A protein surface built largely from loops poses a mixed chemical problem: exposed backbone groups need hydrogen-bond partners, nonpolar side chains need cover, and charges are costly to bury unpaired. The target here, a cysteine-rich VLP domain-containing protein from Oscillospiraceae (possibly one domain of it), presented such loops beside helices to an antibody Fv.

Target sequence: MKIVCKRCLLAEIDRDAYTEKLMEYIAAVPEDKRVDEDEYQRRLELCRSCEQLANGMCAVCGCYVELRALKPNSHCPGSGKFW

Starting Fv: VH: EVQLVESGGGLVQPGGSLRLSCAASGFTFSDYWMNWVRQAPGKGLEWVGEIRHKLEDSTTHYAESVKGRFTISRDDSKNSLYLQMNSLKTEDTAVYYCARLRITPYDYNEPGNRKGPWGQGTTVTVSS VL: DIVMTQTPLSLSVTPGQPASISCKSSQSLFDADHPLALNWVLQKPGQSPQRLIYEISNRASGVPDRFSGSGSGTDFTLKISRVEAEDVGVYYCMQYVDDPTFGQGTKLEIK

The two are predicted to dock like this:
């Protein structure tokens, strides 16, 4: 059974085939289909400080934050709306 | 241990109403989206609807076959999920399960997760 | 709605032999928010459904390692390396990228 890593992004967890595939997908998203790098990192830092984050997933929606935060028209799914 | 226990099933005539309950224990019910799933005799599983947790304003979604007739609600203080069924039809005859269908970070640490996300079911029969 | 299509719908297997069940979605399940939102559910005769595989390939607690899941995009597979008598039941794939939907089910029987 895998230990839950609280306040960890997917990239910070022990790699396996599925984690590597997700990281490859994120890296391959075209620049015009994603927020700029400064905004992406800003969103990710807000998720890192959120108690809802575990194993790269937000407990509010069950989504991988590294994928959700990448989308230009997306926002934090929680009531606090941090981004 | 994680448990979901449905109740309230029975025999009802077409056009009638029935209210199902699901009692949850062994997990923090208020953190989870909850689902109703049904299974007609001899048939497969059919999703009925979903209610989100309070952080998503307990919003509900329904399968088209029940929309406008069924209402899902929850009472987090009682760890309970409800299904109000109105204007019942014979095709609503099924075993009704409450379930946790989605994976969350907490599912990785649940010792009993192989048995925890589905209840035992309650039978609704709609017949003249 | 995302339609999940299973093949075969019925499978009869000699004990000790492998089995394979295919699940295909009407659209890619590699969604930006929920790229791993495919589970397998087993319903043994006379029992409630139970989680078998979650997030494509992870075995639920207590599931033997003869069960494996794989796939991506629209094509997913459940494999049993050596079928045993206790494996009889109906296997469903399900997705939750959006509102949950189930495949039709695959009934596994022992020959």
């Amino acid at each position: 059974m895998k230990i839950v890593c609280k306040r960890c992004l997917l990239a910070e967890i022990d790699r396996d085939a599925y984690t590597e595939k997700l990281m490859e997908y994120i890296a391959a998203v075209p620049e015009d289909k994603r927020v700029d790098e400064d905004e992406y990192q800003r969103r990710l830092e807000l998720c890192r400080s959120c108690e809802q984050l575990a194993n790269g997933m937000c407990a509010v929606c069950g989504c991988y934050v590294e994928l959700r935060a990448l989308k230009p028209n997306s926002h934090c799914p929680g009531s606090g709306k941090f981004w | 241990e994680v448990q979901l226990v449905e109740s309230g099933g029975g025999l009802v005539q077409p056009g009638g109403s029935l209210r199902l309950s699901c009692a949850a224990s062994g997990f923090t019910f208020s953190d989870y989206w909850m689902n109703w799933v049904r299974q007609a005799p001899g048939k497969g599983l059919e999703w009925v609807g979903e209610i989100r947790h309070k952080l998503e304003d307990s919003t509900t979604h329904y399968a088209e076959s029940v929309k406008g007739r069924f209402t899902i609600s929850r009472d987090d203080s009682k760890n309970s999920l409800y299904l109000q069924m109105n204007s019942l039809k014979t095709e609503d005859t099924a075993v009704y399960y409450c379930a946790r269908l989605r994976i969350t970070p907490y599912d990785y640490n649940e010792p009993g997760n192989r048995k925890g996300p589905w209840g035992q079911g309650t039978t609704v029969t709609v017949s003249s | 709605d995302i339609v999940m299509t299973q093949t075969p719908l019925s499978l009869s297997v000699t004990p000790g032999q492998p089995a394979s069940i295919s699940c295909k979605s009407s659209q890619s399940l590699f969604d930006a928010d929920h790229p791993l939102a495919l589970n397998w559910v087993l319903q043994k005769p006379g029992q409630s459904p139970q989680r078998l595989i979650y997030e494509i390939s992870n075995r639920a607690s207590g599931v033997p390692d003869r069960f494996s899941g794989s796939g991506s995009g629209t094509d997913f597979t459940l494999k049993i390396s050596r079928v045993e008598a206790e494996d009889v039941g109906v296997y469903y794939c399900m997705q939750y990228v959006d509102d949950p939907t189930f495949g039709q089910g695959t009934k596994l029987e022992i020959k």

Binder residues carry a VH or VL label and target residues carry none, with numbering sequential along each chain rather than by an antibody scheme. All structures and outcomes were predicted by computer, and none was confirmed by experiment. Each design was compared with the reference, meaning the best design up to that point.

## Design 1: VL P35→I

VL P35, in CDR-L1, rested against L22, Y64 and L67. With isoleucine there, computed binding went down. No reliable pose emerged, so new contacts could not be read. Since isoleucine is also nonpolar, proline's compact ring or its restraint on the loop may have mattered.

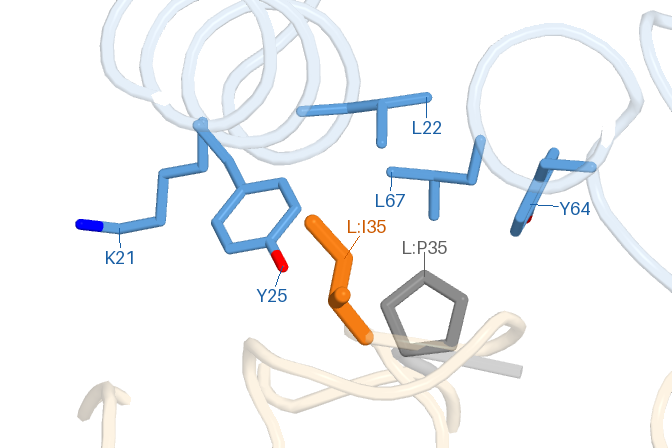
VL P35→I near L22, Y64 and L67, with the old side chain gray, the new one orange and target residues blue. Dashes in these pictures mark polar contacts in a single prediction; only those that persist from model to model count as bonds in the text.

## Design 2: VL L36→V

The neighboring VL L36 touched L22 and Y64. Shortening it to valine gave a design that ranked lower and could not be placed with confidence. Valine probably lacked the reach to cover this patch.

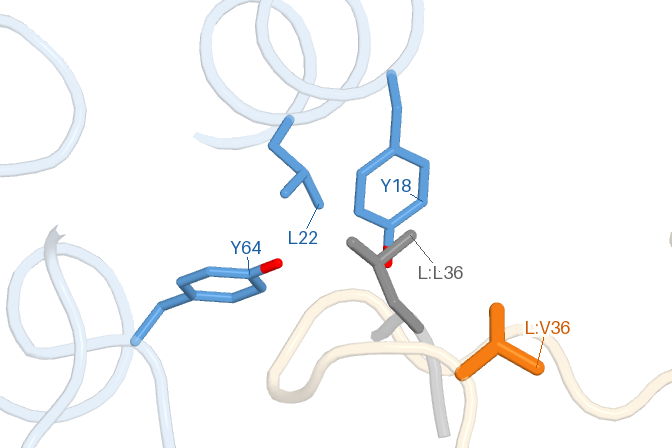
VL L36→V with target Y18, L22 and Y64.

## Design 3: VL D33→M

VL D33 formed salt bridges with R68 and K71, lay against C63 and R68, and shared a backbone-to-backbone hydrogen bond with Y64. Methionine sent computed binding down and left the pose uncertain. A neutral side chain presumably could not satisfy the basic pair.

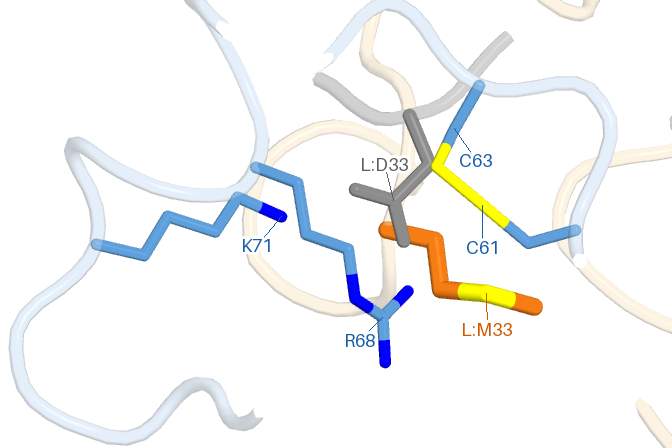
VL D33→M with target C63, R68 and K71.

## Design 4: VL A60→D

VL A60, in CDR-L2, had no lasting contact with the target. The aspartate design ranked about level, and the swap was not kept. The new residue also stayed clear of the target, which likely explained the tolerance, although elsewhere VH L55 now touched V60 and VH P105 touched C58.

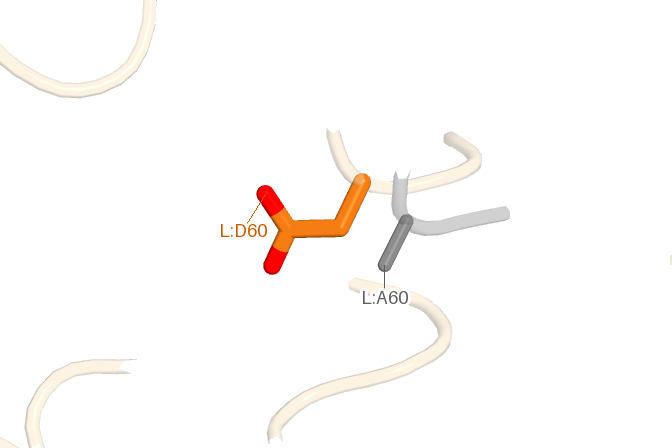
VL A60→D, with no target residue near enough to draw.

## Design 5: VH P105→V

In CDR-H3, VH P105 sat against A54, M57 and A59. Valine ranked lower, with no dependable pose. Its size is close to proline's, so the loss may have come from opening the ring that shaped the loop.

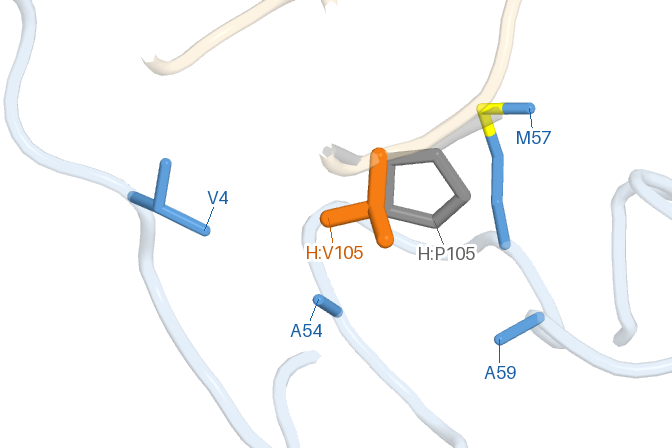
VH P105→V with target A54, M57 and A59.

## Design 6: VL H34→E

VL H34 hydrogen-bonded to the backbone of C61 and leaned on G62 and C63. Computed binding went down with glutamate, and the complex became poorly defined. A carboxylate has neither a flat ring nor a hydrogen to donate, and either loss could have been responsible.

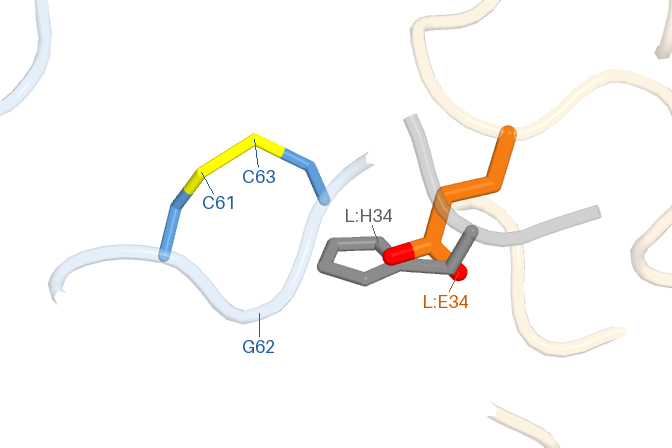
VL H34→E with target C61, G62 and C63.

## Design 7: VH P105→W

This swap put tryptophan where VH P105 met A54, M57 and A59. The design ranked lower and gave no trustworthy pose. Crowding was possible, but the much smaller valine had also lost ground, which suggested a need for proline's geometry.

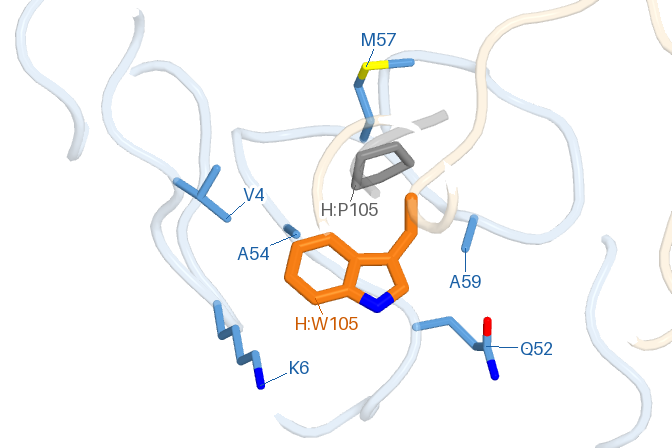
VH P105→W with target residues including A54, M57 and A59.

## Design 8: VL D33→V

Valine replaced VL D33, the salt-bridge partner of R68 and K71. Computed binding went down, and the arrangement of the complex was unresolved. Short, branched valine and long, flexible methionine both lacked the negative charge, the likely common cause.

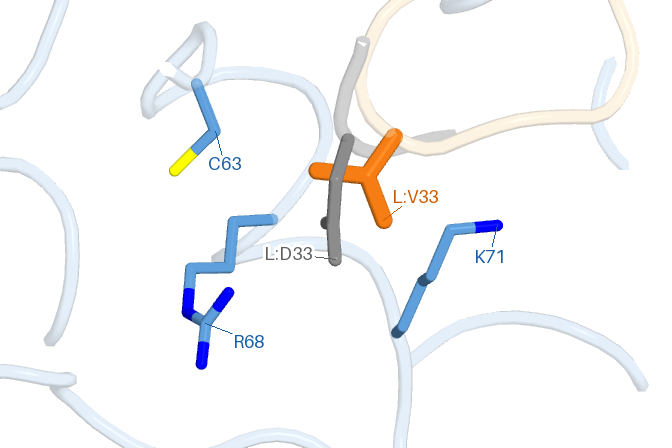
VL D33→V with target C63, R68 and K71.

## Design 9: VH E56→M

VH E56, in CDR-H2, lay against V60. With methionine, computed binding went up sharply, and this design became the reference.

VH M56 covered C61 as well as V60. Elsewhere, VH Y108 reached N55 and VL D31 gained a backbone hydrogen bond to K71, while VH N109 left V4 and VL L36 left L22. Methionine probably suited this nonpolar patch because it could pack there without the cost of stripping water from a charge.

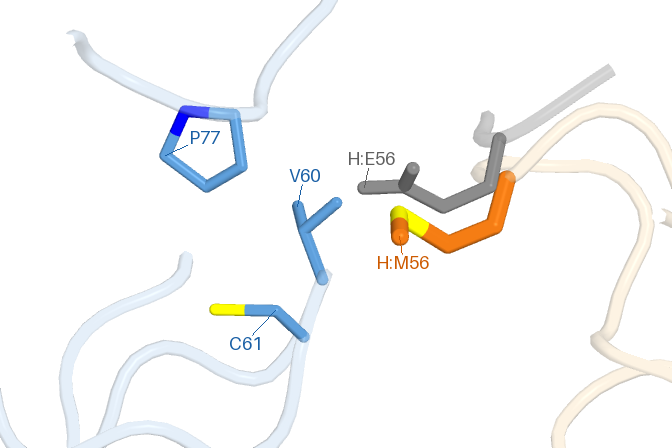
VH E56→M with target V60, C61 and P77.

## Design 10: VL P35→N

In the new reference, VL P35 touched L22, Y64 and L67 and made a backbone hydrogen bond to Y18. Asparagine ranked far lower, and no pose could be assigned reliably. A polar amide would suit this patch poorly, though the earlier loss with isoleucine pointed to the proline ring itself as well.

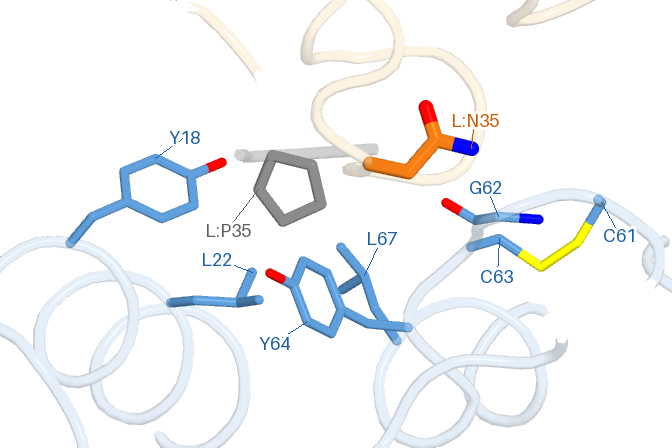
VL P35→N with target residues including Y18, L22, Y64 and L67.

## Design 11: VL D33→Y

VL D33 still paired with R68 and K71 and bonded to the backbone of Y64. On the swap to tyrosine, computed binding went down steeply.

The ring lay against C63, R68 and K71, but the salt bridges and the backbone bond were gone. VH Y108 also lost N55, VL F30 lost Y18, and VL D31 lost a hydrogen bond to Y25. Packing apparently could not replace charge pairing, consistent with the methionine and valine results.

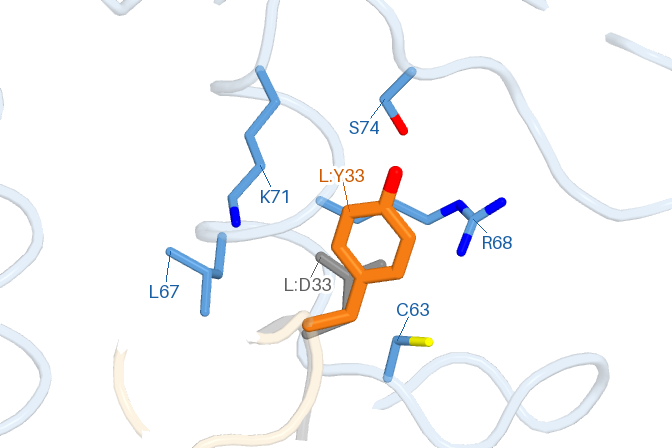
VL D33→Y with target residues including C63, R68 and K71.

## Design 12: VH F29→L

VH F29, in CDR-H1, made no persistent contact with the target. The leucine design ranked far higher and became the reference, carrying VH M56 with it.

Leucine did not engage the target either. However, VH L55 gained a backbone-to-backbone hydrogen bond with S79, VH M56 reached P77, and VH R102 bonded to the backbone of C61. VH H53 lost its hydrogen bond to V60, VL D31 lost its bond to K71, and VL F30 left Y18. The smaller side chain may have let nearby loops settle differently, but the contacts did not reveal how.

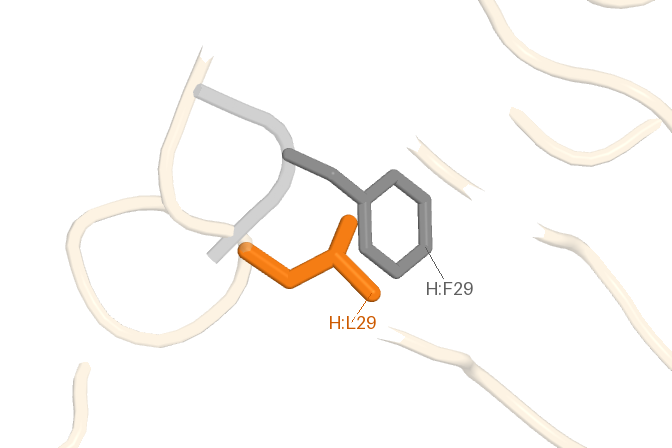
VH F29→L, with no target residue close enough to show.

## Design 13: VH R102→Q

VH R102, in CDR-H3, hydrogen-bonded to the backbone of C61. Glutamine brought computed binding down a long way. It found no stable partner on the target, and the pose moved, separating VH M56 from P77, VH Y108 from N55 and VL S57 from Y18. Glutamine was probably too short to replace arginine as an anchor.

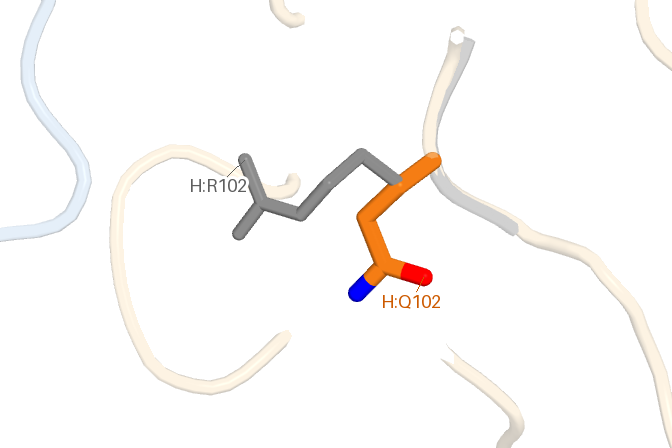
VH R102→Q, with the old binder laid onto the new pose and no target residue near enough to draw.

## Design 14: VH H53→N

VH H53, in CDR-H2, rested on V60. The asparagine design ranked far lower. The new residue hydrogen-bonded to the backbone of V60 but gave up the packing, while VH R102 lost its bond to C61 and VL S57 left Y18. The added bond evidently did not repay those losses.

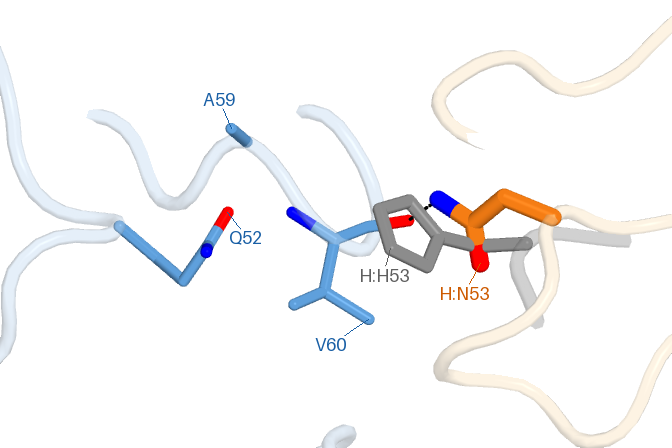
VH H53→N with target Q52, A59 and V60.

## Design 15: VH H53→W

Tryptophan put a larger ring where VH H53 touched V60. Computed binding went down sharply. The indole lay against V60 and the residue bonded to its backbone, but the binder shifted. VH W33 lost its hydrogen bond to V60 and its contact with C61, and VH L55 left V60. Together with asparagine, this suggested that histidine was sized to pack without disturbing its neighbors.

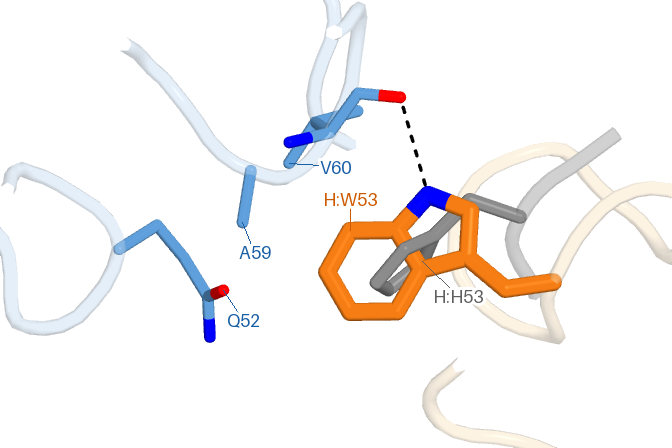
VH H53→W with target Q52, A59 and V60.

## The resulting design

The best was design 12, carrying VH F29→L/E56→M, which ranked far higher than the start and had a confidently predicted interface.

Final sequence: VH: EVQLVESGGGLVQPGGSLRLSCAASGFTLSDYWMNWVRQAPGKGLEWVGEIRHKLMDSTTHYAESVKGRFTISRDDSKNSLYLQMNSLKTEDTAVYYCARLRITPYDYNEPGNRKGPWGQGTTVTVSS VL: DIVMTQTPLSLSVTPGQPASISCKSSQSLFDADHPLALNWVLQKPGQSPQRLIYEISNRASGVPDRFSGSGSGTDFTLKISRVEAEDVGVYYCMQYVDDPTFGQGTKLEIK

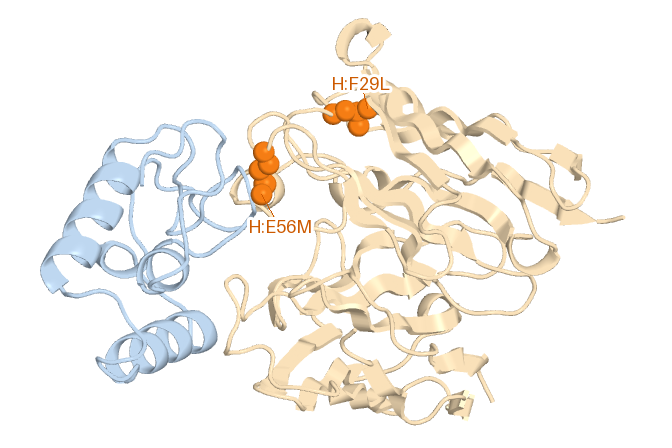
The whole final complex, with the target pale blue, the binder pale orange and the side chains from VH F29→L/E56→M as orange spheres.

## What the target wanted

In VL, the predictions favored a CDR-L1 with aspartate at 33 facing R68 and K71, histidine at 34 against the backbone around G62, proline at 35 on L22 and L67, and leucine at 36 reaching Y18 and Y64.

In VH, they favored a flexible nonpolar side chain at 56 over V60, C61 and P77, a modest ring at 53, a long hydrogen-bond donor at 102 and proline at 105. VH W33 and VH L55 added bonds to the target backbone, though neither was varied. Away from the interface, leucine was preferred to phenylalanine at VH 29.

The predictions argued against removing the charge at VL 33, adding one at VL 34, replacing either contacting proline, or shortening VL L36 or VH R102. They also disfavored gaining a hydrogen bond at VH 53 at the expense of the contacts around it.